The target is VP5: MKNIYAIRDLKTNYGNPVCDINDDAAKRGFMMAVEYGQNELSKMPQDFELVKIGTFDEDTGEIVPCVMEIIITGFECLRLISREENSNAEK

The starting antibody Fv, numbered sequentially along each chain: VH: QVQLVQSGSELKKPGASVKVSCKASGYTFTKFDIHWVRQAPGQGLEWMGWIDTDTDTPTYADDFKGRFVFSLDTSVSTAYLQISSLKAEDTAVYYCARSRKGSFGLSYWGQGTLVTVSS VL: DIVMTQSPLSLPVTPGEPASISCKSSQSVYSKFSKKNYLAWYLQKPGQSPQLLIYWASNRASGVPDRFSGSGSGTDFTLKISRVEAEDVGVYYCKQDRSLSAFGQGTKLEIK

The predicted pose of the binder on its target:
Amino acid sequence: MKNIYAIRDLKTNYGNPVCDINDDAAKRGFMMAVEYGQNELSKMPQDFELVKIGTFDEDTGEIVPCVMEIIITGFECLRLISREENSNAEK
Amino acid sequence: QVQLVQSGSELKKPGASVKVSCKASGYTFTKFDIHWVRQAPGQGLEWMGWIDTDTDTPTYADDFKGRFVFSLDTSVSTAYLQISSLKAEDTAVYYCARSRKGSFGLSYWGQGTLVTVSS
Amino acid sequence: DIVMTQSPLSLPVTPGEPASISCKSSQSVYSKFSKKNYLAWYLQKPGQSPQLLIYWASNRASGVPDRFSGSGSGTDFTLKISRVEAEDVGVYYCKQDRSLSAFGQGTKLEIK
């Protein structure tokens, strides 16, 4: 059983859905994409958010939608990303 | 300069409790997370879990759910590991280490705290 | 849970010779969001705390000599030392950071 996530562009629509192990793994991936990506998400993270939209059963192929849940916003990622010079050794 | 300084070694009897401290300096404590890593004598490293220093929210690896509690005192930039109902197999060196939020790369480590549990 | 398996567990090497350590994960450590493999390598020298060598499978941490290199993706990863020096002795660990975190068992590198 995996969760289904999407990156929601607050000014347009949802990106392609992606399965991930759990909320923490998806959140970690999203935060790293915000910090180190080379696209609109990294350049304008305030316009995006990570949402959970359902589950996927790997054994049966069944998709079950859920009430959309915001996992983390791009704005919150900006607040959490450290700007201290000594943090570069922990990338 | 980032530093993590841990409390001194502990000698305990089975059934007792211990609280290891990890005092951070040289950075804004709540902007980075703290992880705990165990190393039993002659054994490898075991990741025990981490604590989000902004939200004071611990997360434990499965083998460390129960008797192990992570906590913080942000007023003195200090993380704590508490182990209750100590067993002989808890004898180990316990390390704290720092990561960025959202990343689990551990570039800064404490010196380790030896906890010895003997009857 | 993602289980990390290292090989070999003991690695005797003649100084100046290359060394290679394998790390395999039970599941992919690749994130489709960040497009990174969440695989790191650590060295614990005798009597010392661990130190980060490689992050994201192939990036050297600050201050790590260029004789250390990491490669691989998904589930199969390799740490290489092009010319082993005496200061390289210790135990090498891979660590996945994709789902919670977990270390491999370690590889003890020794000078023979």

Every structure and binding effect here is a computational prediction, and none was measured.

## Variant 1: heavy-chain R100S

We begin with heavy-chain R100S, which ranks worse than the starting design, our baseline. From CDR-H3, the arginine forms a salt bridge with target E35, hydrogen-bonds to the S82 backbone and S87, and rests against E90. Serine only grazes E35 and E90, and is probably too short, as well as uncharged, to hold this acidic region.

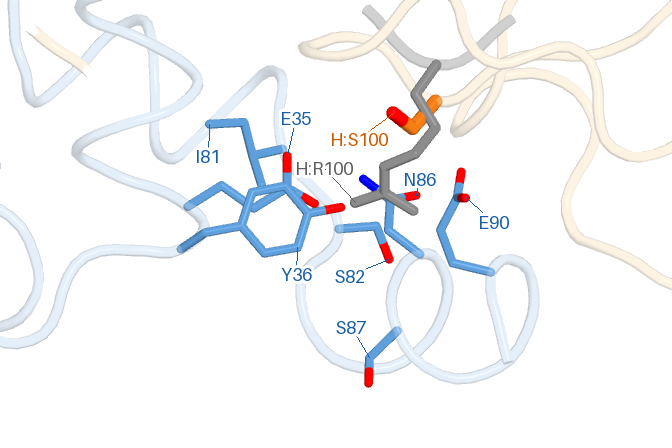
Heavy-chain R100S near target E35, S82, S87 and E90, with the old side chain gray, the new one orange and the target blue. Only one of the repeated predictions is pictured each time, with dashes for its possible hydrogen bonds; the discussion ignores those that don't recur across predictions.

## Variant 2: heavy-chain K101W, light-chain W56N

Heavy-chain K101W with light-chain W56N scores far below the baseline. Originally, the lysine lies against target L80, while the CDR-L2 tryptophan covers helical M32 and Y36. The variant cannot be placed reliably on the target. Added bulk at one site or lost aromatic surface at the other could be responsible.

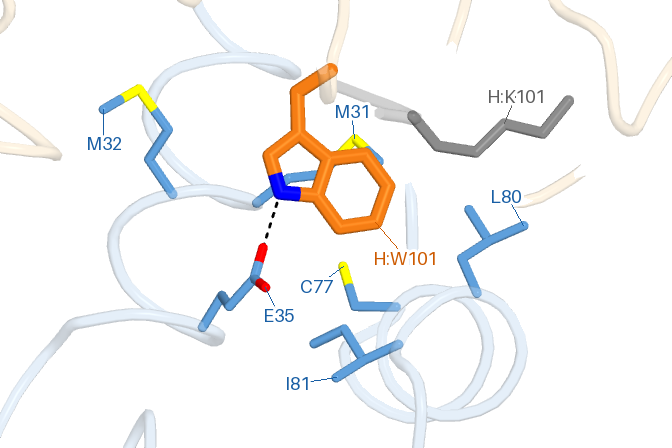
Heavy-chain K101W beside target M31, M32, E35 and L80.

## Variant 3: heavy-chain R98G/S107Y

Heavy-chain R98G/S107Y outperforms the baseline in silico and replaces it. Neither CDR-H3 position contacts the target steadily, before or after, but the antibody shifts. Heavy-chain Y27 and T28 now engage target E85, and Y27 hydrogen-bonds to N86, while heavy-chain R100 loses its bridge to E35. The benefit seems indirect, and we can't assign it to either mutation.

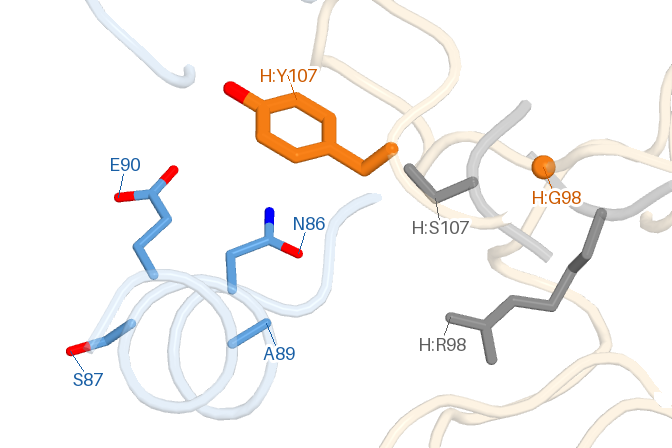
Heavy-chain R98G/S107Y with target N86, S87, A89 and E90.

## Variant 4: heavy-chain G98R/K101A

Heavy-chain G98R/K101A is predicted to bind far worse. The glycine has no stable contact to lose, whereas the lysine leans on target L80, which alanine would struggle to reach. Again no dependable pose emerges. Both variants replacing K101 end this way, suggesting it matters, though each carries a second mutation.

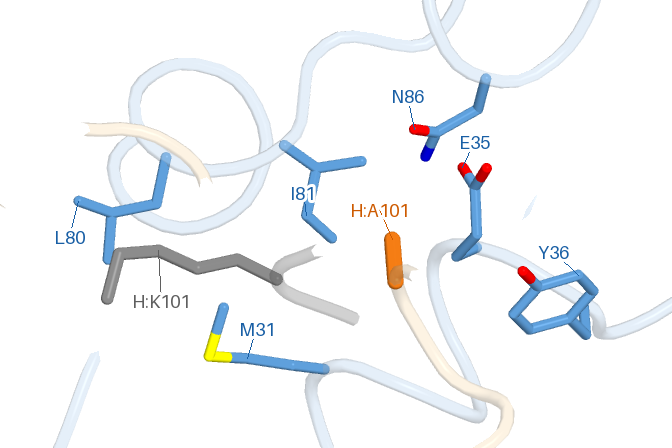
Heavy-chain K101A, laid onto the baseline's pose, near target M31, E35 and L80.

## Variant 5: heavy-chain G98R, light-chain K32P

With heavy-chain G98R and light-chain K32P, the modelled interaction gets much stronger. This is our new baseline, and it retains heavy-chain Y107.

The restored arginine hydrogen-bonds to the backbone of target K91. In CDR-L1, where lysine only brushed target V18, proline sits against V18 and D20; its ring may both fit that strand and steady the loop. Heavy-chain R100 regains E35 and Y107 settles against target E90, although Y27 loosens its hold. The mutations share the credit, but the arginine's presence here points toward K101A as the previous variant's problem.

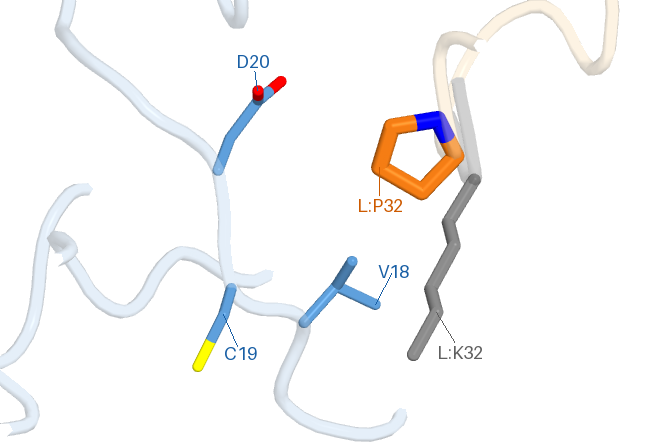
Light-chain K32P beside target V18, C19 and D20.

## Variant 6: heavy-chain R100K, light-chain F33Y

Next, heavy-chain R100K with light-chain F33Y ranks far worse. Lysine reproduces the arginine's contacts with target E35, Y36, A89 and K91. The phenylalanine occupies a largely hydrophobic patch between the target's strands and helix, and tyrosine keeps I7, A26, G29 and L50 there but loses Y5, V18 and D20. That makes the added hydroxyl the likelier cause, without clearing the lysine.

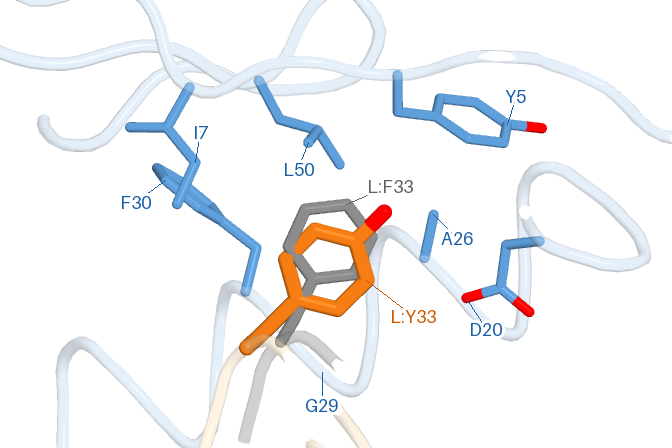
Light-chain F33Y among target Y5, I7, A26, G29 and L50.

## Variant 7: heavy-chain T28V, light-chain Y55F

Heavy-chain T28V with light-chain Y55F scores about level with the baseline, which stays. Valine trades a hydrogen bond to target E85 for simple packing. The framework phenylalanine keeps tyrosine's contact with target E90 and adds A89. Apparently neither hydroxyl is essential.

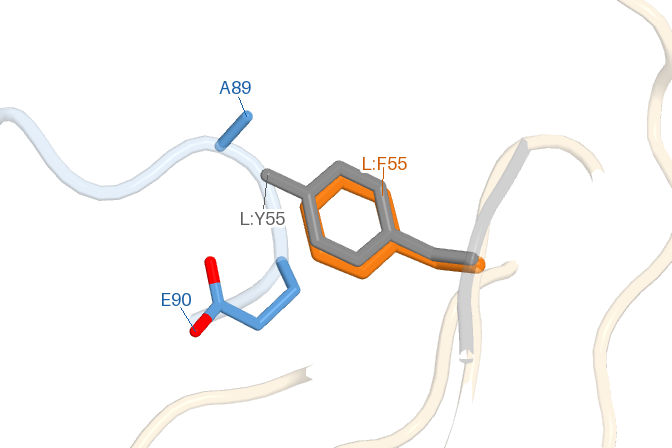
Light-chain Y55F next to target A89 and E90.

## Variant 8: heavy-chain F32K/Y108W

Heavy-chain F32K/Y108W underperforms in silico by a wide margin. The CDR-H1 phenylalanine rests on target S82 and E85, while lysine merely skims S82 and K91. In CDR-H3, tryptophan loses the tyrosine's contact with target K91. Both original rings may help seat the target's C-terminal tail, so either loss could be costly.

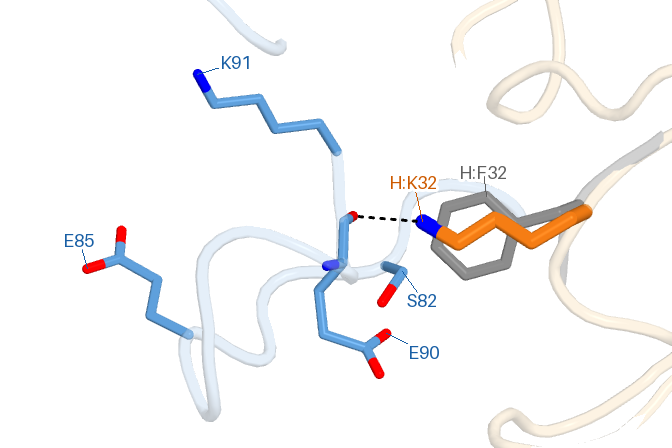
Heavy-chain F32K near target S82, E85 and K91.

## Variant 9: light-chain S31N/P32I

Light-chain S31N/P32I also scores far below the baseline. Asparagine, like serine, makes only glancing contact near target G29. Isoleucine keeps proline's contact with V18 but not D20, and neighbouring light-chain F33 loses D20 too. Proline may offer a loop shape that hydrophobic bulk can't supply, though the asparagine could contribute to the drop.

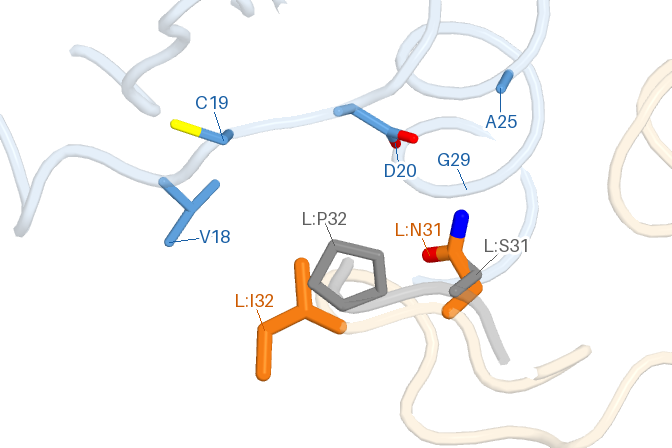
Light-chain S31N/P32I beside target V18, D20, A25 and G29.

## Variant 10: heavy-chain Y27F/Y108N

The modelled interaction gets weaker with heavy-chain Y27F/Y108N. Position 27 gives up only a faint touch on target E85. Asparagine at 108 loses target K91, and heavy-chain R98 and R100 let go of it as well. Since tryptophan also missed that contact, tyrosine may be the right fit for supporting the tail.

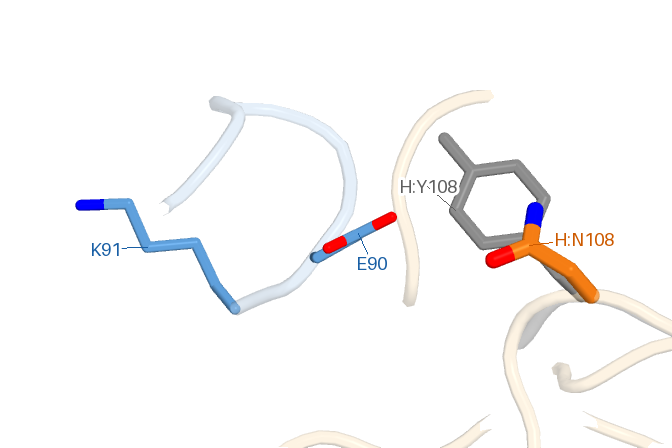
Heavy-chain Y108N with target E90 and K91.

## Variant 11: heavy-chain Y27L, light-chain D97N

Heavy-chain Y27L with light-chain D97N is predicted to bind much worse. Leucine sits more closely on target E85 than tyrosine does, and the CDR-L3 asparagine preserves the backbone hydrogen bond to target R28. These contacts don't explain the drop. Removing a negative charge near that arginine is one possibility.

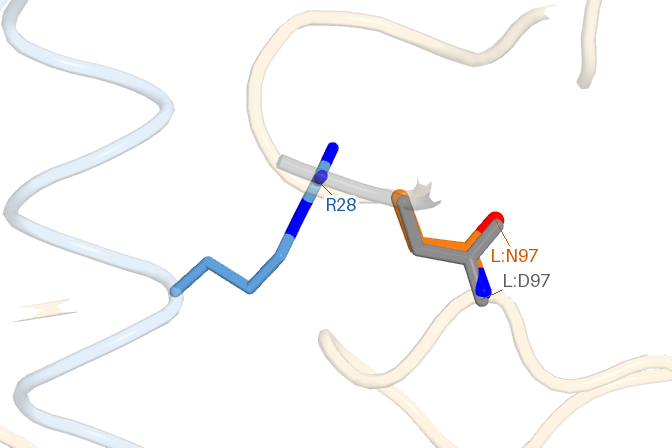
Light-chain D97N beside target R28.

## Variant 12: heavy-chain T28I, light-chain S99Q

Heavy-chain T28I with light-chain S99Q leaves the ranking essentially unchanged, so we keep the baseline. Isoleucine drops the hydrogen bond to target E85, while glutamine reaches target I21, which serine hardly meets. The effects could cancel, but the earlier valine also suggests that heavy-chain position 28 is tolerant.

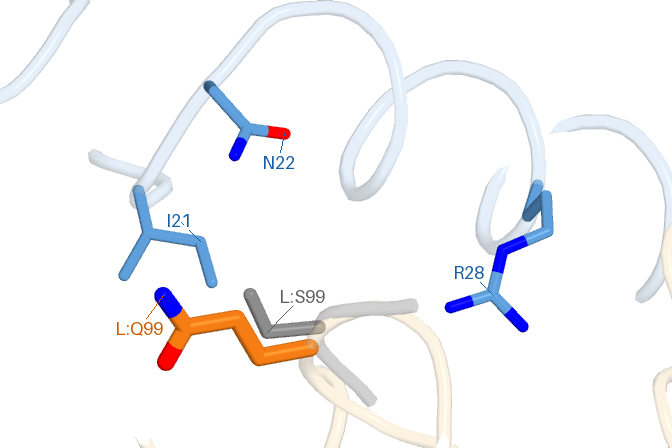
Light-chain S99Q near target I21, N22 and R28.

## Variant 13: heavy-chain G105P, light-chain S99H

Heavy-chain G105P with light-chain S99H ranks worse. Both original residues are marginal at the interface. Proline now presses against target E90, and histidine contacts I21 and hydrogen-bonds to N22, though light-chain P32 loses target D20. The new contacts evidently don't pay off, perhaps because proline restricts a CDR-H3 backbone that needs glycine's freedom.

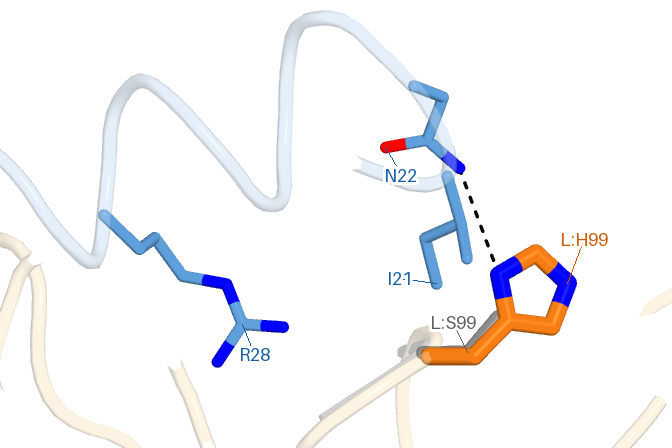
Light-chain S99H near target I21, N22 and R28.

## Variant 14: light-chain Y38M

Light-chain Y38M scores above the baseline and is carried forward. Both side chains lie against target M32, and the only change elsewhere is that light-chain F33 loses target D20. The contacts leave the gain unexplained, although flexible methionine might fit the helix more comfortably than a rigid ring.

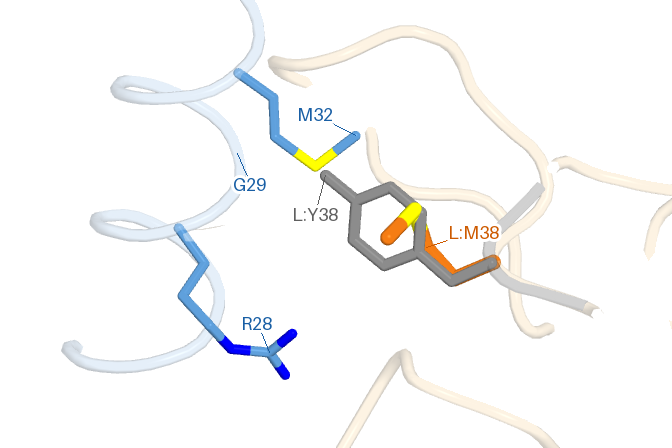
Light-chain Y38M against target R28, G29 and M32.

## Variant 15: light-chain F33Y

Light-chain F33Y, now on its own, is predicted to bind far worse. Tyrosine retains most of the hydrophobic patch but again loses target Y5, while light-chain P32 and S34 again lose target D20 and G29. New hydrogen bonds elsewhere don't compensate. The hydroxyl probably fits this snug, nonpolar site poorly, and could account for much of variant 6's decline.

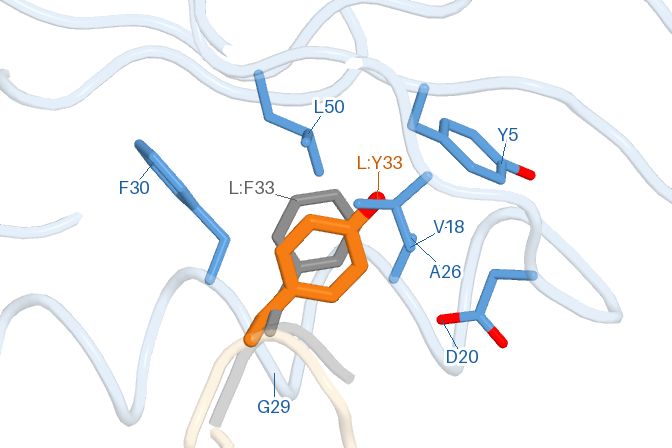
Light-chain F33Y among target Y5, V18, A26, G29 and L50.

## What the predictions favor

The best design is variant 14, carrying heavy-chain S107Y and light-chain K32P/Y38M. It ranks far better than the start, with a confidently predicted interface.

Its sequence is: VH: QVQLVQSGSELKKPGASVKVSCKASGYTFTKFDIHWVRQAPGQGLEWMGWIDTDTDTPTYADDFKGRFVFSLDTSVSTAYLQISSLKAEDTAVYYCARSRKGSFGLYYWGQGTLVTVSS VL: DIVMTQSPLSLPVTPGEPASISCKSSQSVYSPFSKKNMLAWYLQKPGQSPQLLIYWASNRASGVPDRFSGSGSGTDFTLKISRVEAEDVGVYYCKQDRSLSAFGQGTKLEIK

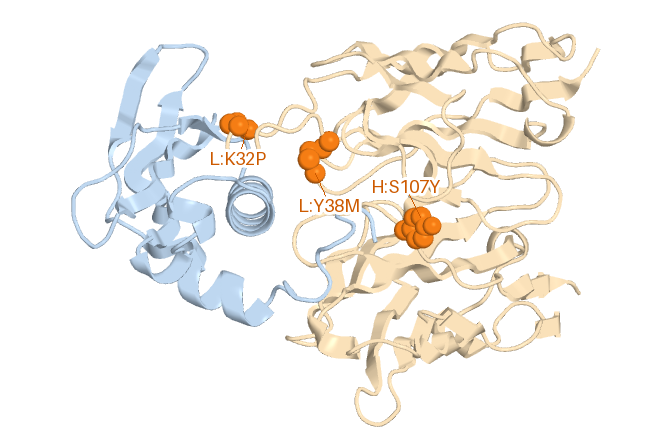
The final complex, with VP5 pale blue, the antibody pale orange and side chains that differ from the start as orange spheres.

On the light chain, the predictions favor nonpolar packing: F33 in the patch formed by target Y5, I7, V18, A26, G29 and L50, and M38 against target M32. Paired mutations give more tentative support to P32 beside target V18 and D20, W56 over M32 and Y36, and acidic D97 near R28.

On the heavy chain, they favor a long, positive side chain at 100, with arginine reaching target E35 and the tail. Less certainly, they favor K101 against target L80, F32 against S82, and R98, Y107 and Y108 around E90 and K91.

Heavy-chain 28 and light-chain 55 appear to tolerate the nonpolar replacements tried. The clearest things to avoid are tyrosine at light-chain 33 and serine at heavy-chain 100, while replacing heavy-chain Y27, K101, G105 or Y108 looks risky. In these models, VP5 rewards a close fit at the central positions more than extra contacts around the edge.